Minibinder mutations against a dienelactone hydrolase domain-containing protein

The target is a dienelactone hydrolase domain-containing protein from Dikarya.

Target sequence: MASSPPGACCVQTNFHEGTPLGTHKEIFGLDTYTVGESSKVIVILTDIYGHKYNNVLLVADAISKEGYKVLIPDILKGDPIVSFDELQAWLPKHTPEITAPIVNGFLKKVKEELKPTFLGSIGYCYGAKYVIQNLSSSGFLDAGAVAHPSFVSIEEVKEIKRPLIISAAETDSIFPPELRHQTEDELAKLNGVRYQVDLFSGVTHGFAVRGDINNPIVKYAKEKALLDQLTFFDSVQVLKSNL

Starting binder sequence: NKSNEEIKREIAYLEELYEFLQKKSKETLKMINAETDEEIKRELQERFGRLFVAMFNTLSEIAALERILRERQ

Here is the predicted structure of the unmutated complex.
Amino acid sequence: MASSPPGACCVQTNFHEGTPLGTHKEIFGLDTYTVGESSKVIVILTDIYGHKYNNVLLVADAISKEGYKVLIPDILKGDPIVSFDELQAWLPKHTPEITAPIVNGFLKKVKEELKPTFLGSIGYCYGAKYVIQNLSSSGFLDAGAVAHPSFVSIEEVKEIKRPLIISAAETDSIFPPELRHQTEDELAKLNGVRYQVDLFSGVTHGFAVRGDINNPIVKYAKEKALLDQLTFFDSVQVLKSNL
Amino acid sequence: NKSNEEIKREIAYLEELYEFLQKKSKETLKMINAETDEEIKRELQERFGRLFVAMFNTLSEIAALERILRERQ
């Protein structure tokens, strides 16, 4: 194997071994990985590798063991990235004009048909934009979590009305320090919006779902980011029920 | 506000920009694949990440402008 270490490349992935516990089936018109049974629902909005990539299925399994029903809908219309050579042809098929209606329609159906007692979403890289959009007043989420987010604008951050946790990598050319600092500044201006921002040293873009988990620093960051996201969601639910 | 013709000219400009970014992203990827110095490779990977963001933003702007033209029909 070439000895290229995991780096700052936004499309590099490290495969995670394991047997997924859930199944793929059609839910609300989308091929969807589902695992766990609960009135508390988390929807995972994937990176560019899509809803069949083993890594994110294992993440969903871990979440389900914490008492959530987890759904990973096909937000990429059956067209996940398969080769870096194809990135330029891939991008025009996956613009926000194309993807946002898919996400919004699915989340609306989850809210209306499943009537969850909690509806949260975790977004990785590409999917993070749509988590953020759905924390606005017109969005469907009770709370959101994003890791190494891609393509989130400051304008979208300004519209956030519901709780957000961000899990950021120290080295990330897609969510660089300048944008991270701007995001923190805007979050601090929001009236009554609960937020948390965590920065993990020694890791790069993708660490929460596709990093090299043979590296113990990366493994720690991946596991801690997920733990913090779920603890944050639990806290939002406890505070909401006591108010 | 901008006329339909001004919008079409802006779309044409952005399409040219996207072609330039595509070319640069392909060149950068080739450089990454050929590079053996880990520090230089890391710098190239960071450049590729910025190109990826620029390509996405350019396409998103084109789509938004095309939506405006469709809504005016």

All structures and binding outcomes here come from computation, and none has been measured in an experiment.

Q: What does K41G, in the binder's second helix, do to the starting design?

A: It is expected to make little difference, so the starting design remains the parent, the one on which further mutations are made. Neither lysine nor glycine keeps a steady contact with the target. Nearby, binder Q45 gains hydrogen bonds to the backbone of target G7 and C9, without a clear predicted benefit.

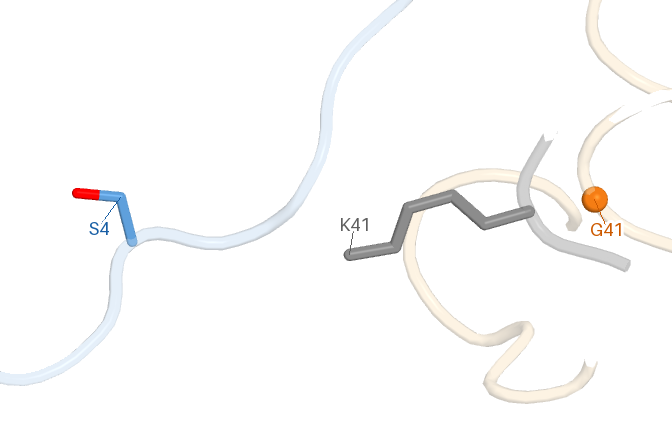
K41G near target S4, with the old side chain in gray, the new one in orange and the target in blue. Only one of the repeated predictions is pictured each time, with dashes for its possible hydrogen bonds; the text follows the consensus of the predictions, so the two can differ.

Q: What about G49N and F52H, both in the second helix?

A: The pair is expected to hurt badly and is dropped. In the parent, binder F52 nestles among target C10, L87, L91, F151 and I174, while G49 grazes C10, S173 and I174. The variant cannot be placed reliably on the target. Histidine may be too polar for this greasy patch, or asparagine may crowd a spot where glycine fits.

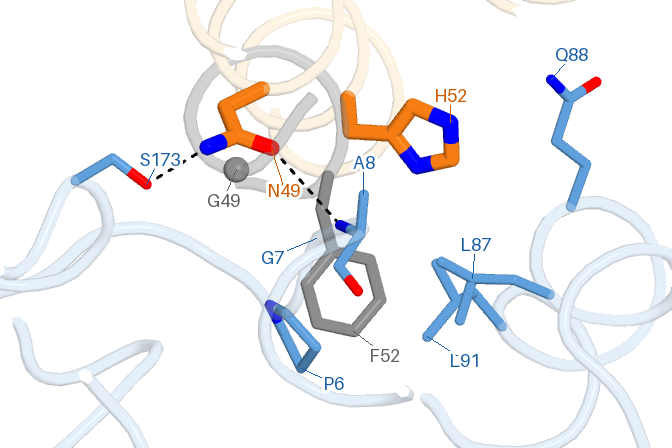
G49N and F52H, with target residues including L87, Q88, L91 and S173.

Q: How does L59V, farther along that helix, fare?

A: This mutation is expected to help, and it joins the parent. Valine keeps leucine's contacts with target L91 and P92 and adds T95. Binder Y18 also settles against target Q88, and A63 against T95, although the hydrogen bond from binder S25 to Q88 is among the contacts lost. The shorter hydrophobic side chain may let the helix sit more snugly.

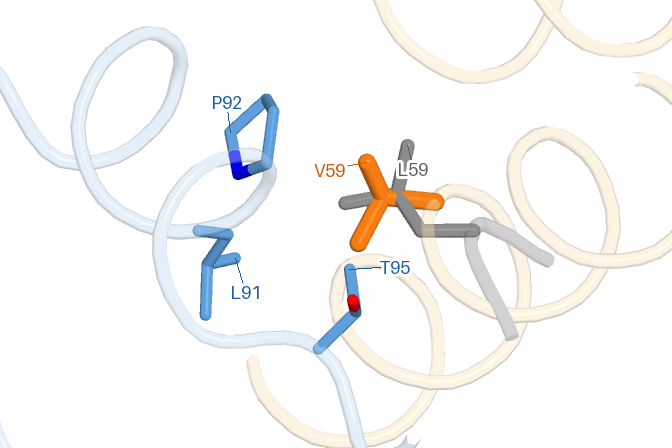
L59V beside target L91, P92 and T95.

Q: What happens with L29Q in the first helix?

A: No real change is expected, and the parent keeps leucine. Binder L29 only brushes target F84, and glutamine is similarly loose against P6 and A8. Contacts around target Q88 shift from binder Y18 toward S25 and K26. So lightly engaged a position seems to accept either a polar or a hydrophobic side chain.

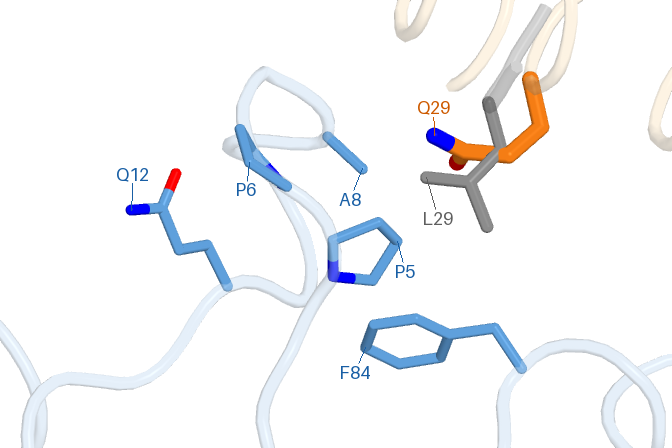
L29Q, with target residues including P6, A8 and F84.

Q: And if the second helix takes F52V and F56L together?

A: They are expected to hurt severely, so both phenylalanines stay. Binder F52 lies against target V11, L87, L91, F151 and I174, and F56 against P96 and F151. With the smaller residues, no dependable binding arrangement is predicted. Both replacements are still hydrophobic, which suggests that size or ring shape matters at one or both positions.

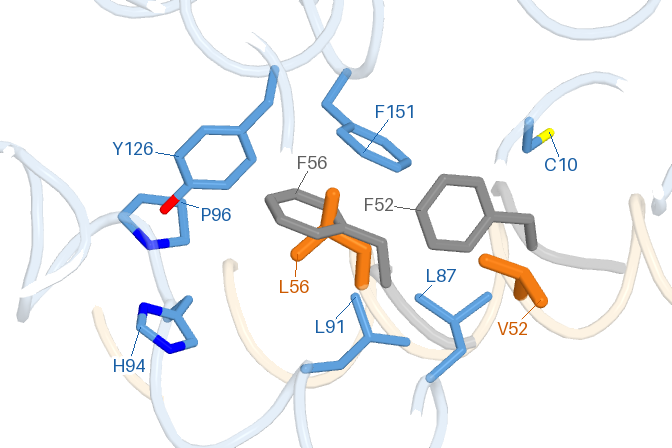
F52V and F56L, with target residues including L87, L91, P96 and F151.

Q: What comes of K26R in the first helix with F48V in the second?

A: This round is expected to hurt, and the parent stands. Binder F48 rests on target C10, whereas valine only skims A8. Position 26 makes just a glancing contact as either lysine or arginine. Binder F52 also loses target L91 and F151 while gaining F84. The ring at 48 may help seat its neighbor, though the two mutations are not tested separately.

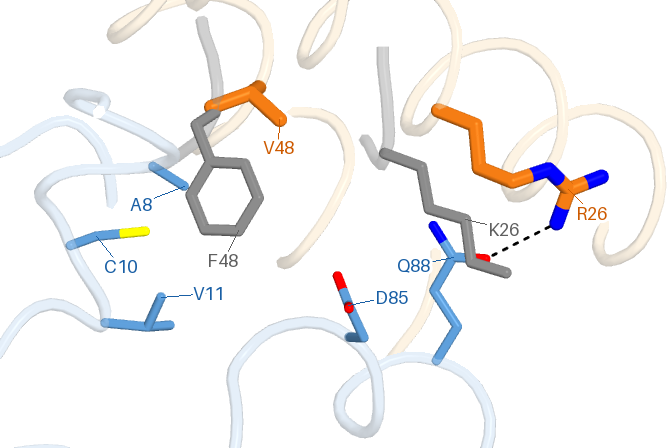
K26R and F48V, with target A8, C10, V11, D85 and Q88.

Q: How do F48Y and S60T, both in the second helix, turn out?

A: They are expected to hurt a great deal, and neither is kept. Binder F48 and S60 touch target C10 and P96 respectively, but their replacements find no lasting partner. The binder shifts on the target, and its Y18, E46 and V53 lose packing against Q88, S173 and F151. An added hydroxyl or methyl group may be enough to disturb a close fit.

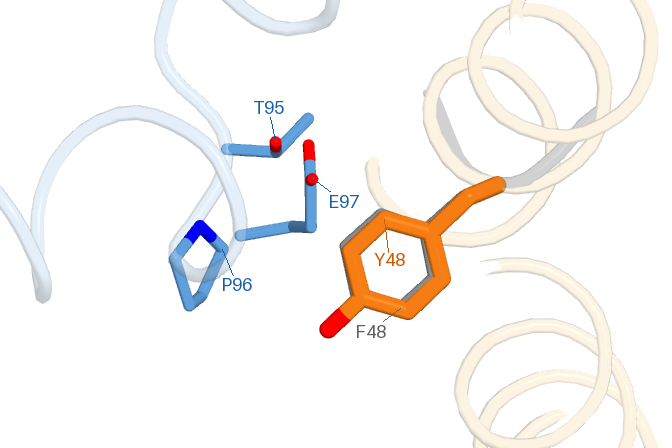
F48Y, with the old binder laid onto the new pose and target T95, P96 and E97 drawn.

Q: What is the effect of N33R in the first helix plus A64R in the second?

A: Together they are expected to help, and both pass into the parent. Where binder N33 hardly reaches target P6, arginine forms a salt bridge with D85. Position 64 stays at the fringe of target E97. Binder L29, F48 and F52 also gain contacts with target D85, F84 and I48 respectively. A long, positive side chain reaching the acidic D85 is the likelier explanation, but R64 may contribute.

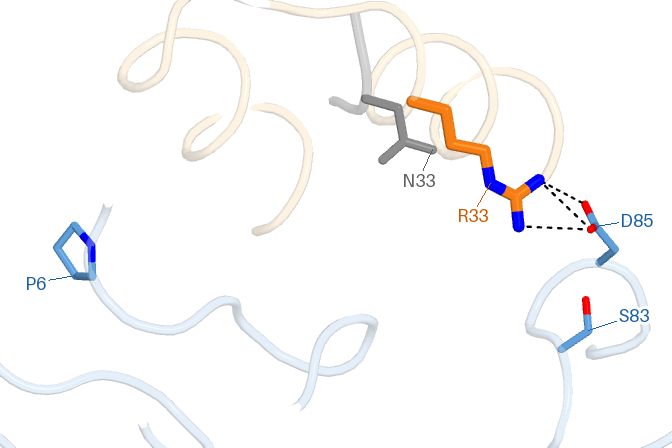
N33R near target P6, S83 and D85.

Q: Where does Q45E, in the second helix, leave the design?

A: It is expected neither to help nor to hurt, so glutamine stays. Binder Q45 touches target A8 and hydrogen-bonds to Q12. Glutamate gives up that bond but lies against G7 and A8. The two side chains are similar in shape, which may matter more here than the hydrogen bond.

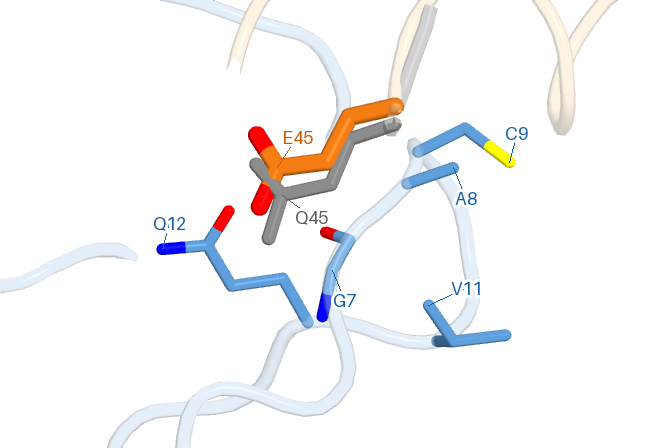
Q45E, with target residues including G7, A8 and Q12.

Q: What follows from R33V and F48H, one in each helix?

A: The combination is expected to hurt sharply and is set aside. Valine at 33 loses the salt bridge to target D85. Binder F48 fits against target C10, V11 and F84, while histidine retains only a faint touch on C10. Binder E46 also loses its backbone hydrogen bond to target S173. Both the missing charge pair and the reduced hydrophobic packing could contribute.

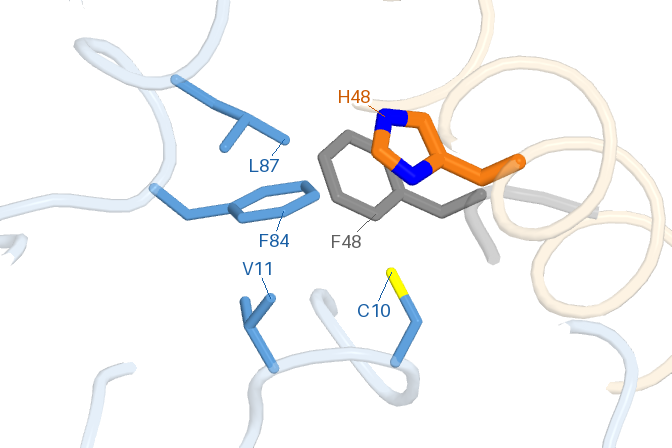
F48H among target C10, V11, F84 and L87.

Q: How about Q45V with V53F in the second helix?

A: These are expected to hurt, leaving the parent as it is. Valine at 45 trades the contact with target A8 and the hydrogen bond to Q12 for packing against C10. Phenylalanine at 53 keeps target I174 and adds F151. The contacts do not clearly explain the result, particularly since Q45E loses the same bond at no evident cost.

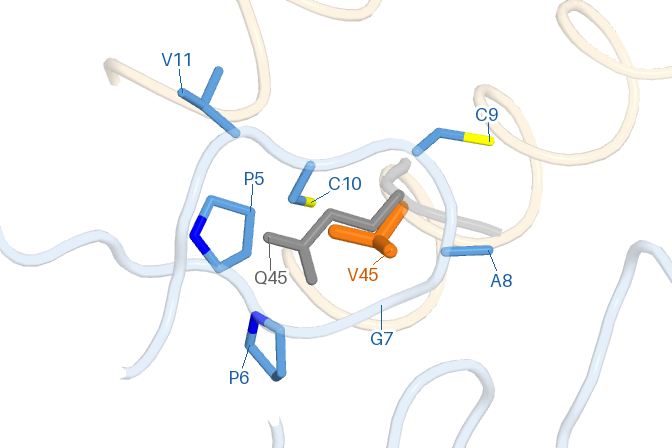
Q45V alongside the target stretch from P5 to V11.

Q: What do E19A in the first helix and F52D in the second do?

A: They are expected to hurt greatly, and neither carries forward. In the parent, binder E19 hydrogen-bonds to target Q88, and F52 is surrounded by C10, I48, L87, L91 and F151. The variant's position on the target is too uncertain to assign contacts. Burying a short, charged aspartate in that patch is probably costly, though losing E19 may add to the damage.

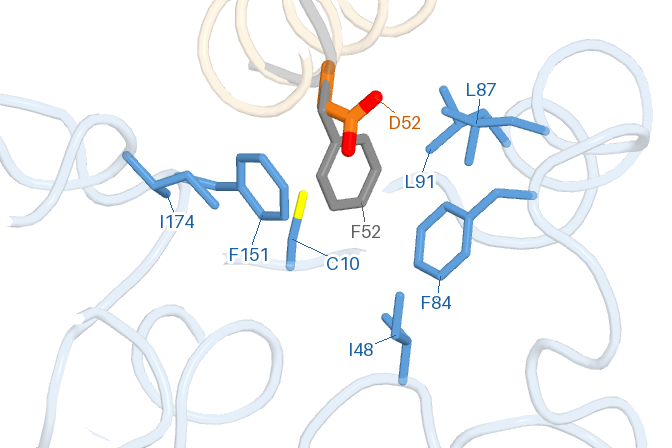
F52D, with the variant laid onto the parent's pose among target residues including I48, L87, L91 and F151.

Q: What about A63D and R67K, toward the end of the second helix?

A: The expected effect is about neutral, and the parent is retained. Aspartate at 63 makes fuller contact than alanine with target T95 and E97, including a hydrogen bond to T95. Lysine at 67 preserves the salt bridge to E97 but not arginine's packing. The gains may be offset by that loss, or by placing a negative charge beside E97.

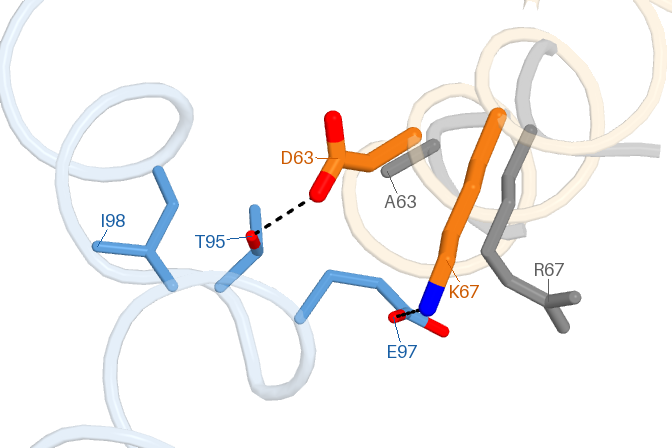
A63D and R67K near target T95, E97 and I98.

Q: How does the binder respond to Q22G in the first helix and D37S in the connecting loop?

A: This pair is expected to help, and the variant becomes the parent. Glycine gives up most of glutamine's contact with target Q88, while binder K26 gains a hydrogen bond to that residue. Binder Y18 picks up target P92 and V59 picks up T95, although M55 loses L87 and F56 loses L91. Position 37 has no stable target contact in either form. Removing the side chain at 22 may make room around Q88, but an effect of the loop mutation cannot be excluded.

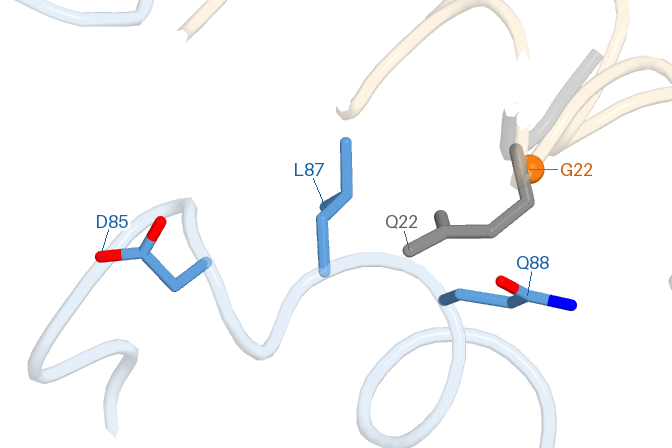
Q22G beside target D85, L87 and Q88.

Q: What results from E38T and E46A in the second helix?

A: Predicted binding is essentially unchanged, so both glutamates remain. Position 38 does not engage the target steadily before or after. Alanine at 46 loses the packing against target S173 but keeps the hydrogen bond, which comes from the binder's backbone. That may be why the side chain can be trimmed.

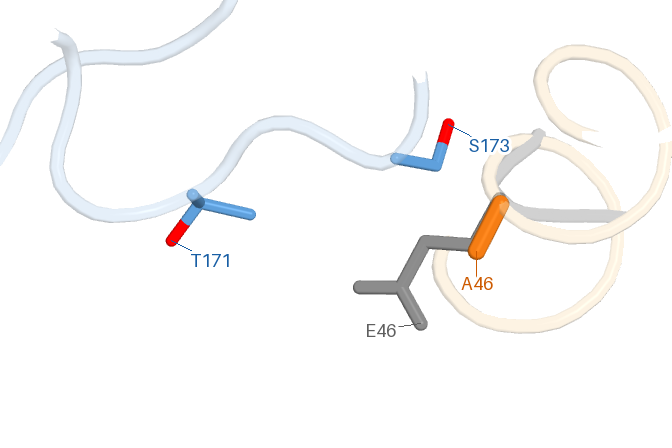
E46A near target T171 and S173.

Q: And E46Q with R50Q, a helical turn apart?

A: They are expected to have little effect and are not adopted. Glutamine at 46 keeps both the backbone hydrogen bond and the packing with target S173, while position 50 only grazes S173 either way. These charges appear dispensable, at least when removed together.

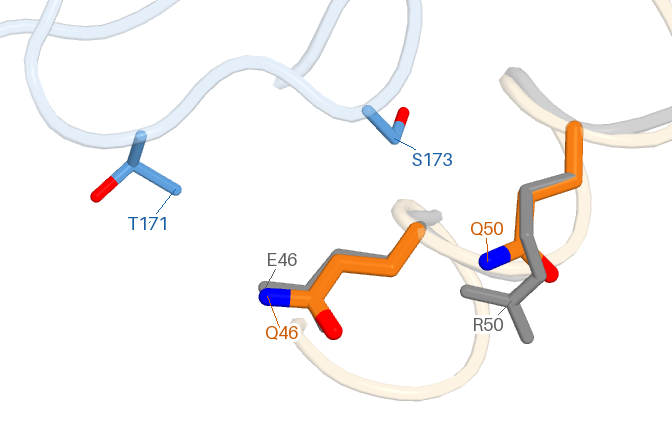
E46Q and R50Q near target T171 and S173.

Q: Which design comes out best overall?

A: It is the one carrying Q22G, N33R, D37S, L59V and A64R. Together these mutations are expected to help greatly relative to the start, and the interface is predicted with confidence.

Final binder sequence: NKSNEEIKREIAYLEELYEFLGKKSKETLKMIRAETSEEIKRELQERFGRLFVAMFNTVSEIARLERILRERQ

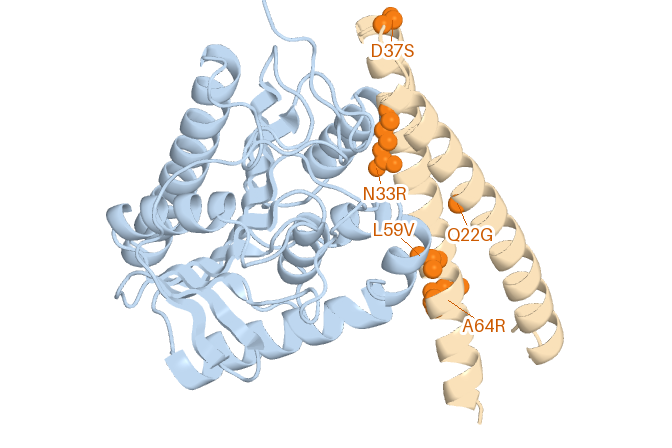
The whole final complex, with the target in pale blue, the binder in pale orange and the side chains that differ from the start as orange spheres.

Q: What does this target want from a binder?

A: The predictions favor a hydrophobic face on the second helix, centered on phenylalanines. Binder F52 meets target I48, L87, L91 and F151, F48 covers C10, V11, F84 and L87, and F56 reaches P96, K129 and F151. Compact residues flank them: V53 against target F151 and I174, S60 against P96, and V59 against L91, P92 and T95. Valine over leucine at 59 is the only gain traced to a single mutation.

Around this core, the predictions favor positive side chains facing the target's acids, with arginine at binder position 33 for D85 and arginine or lysine at 67 for E97. Binder Y18, E19 and K26 supply hydrogen bonds to target Q88, with glycine at 22 perhaps leaving them room. Binder positions 29, 38, 41, 46, 50 and 63 tolerate the replacements tried.

The predictions argue most strongly against smaller, polar or charged residues at binder position 52, and against valine, histidine or tyrosine at 48. Variants carrying F56L, S60T, R33V or Q45V with V53F also fare worse. All of these mutations come in pairs, so each one's share of the predicted loss remains an inference.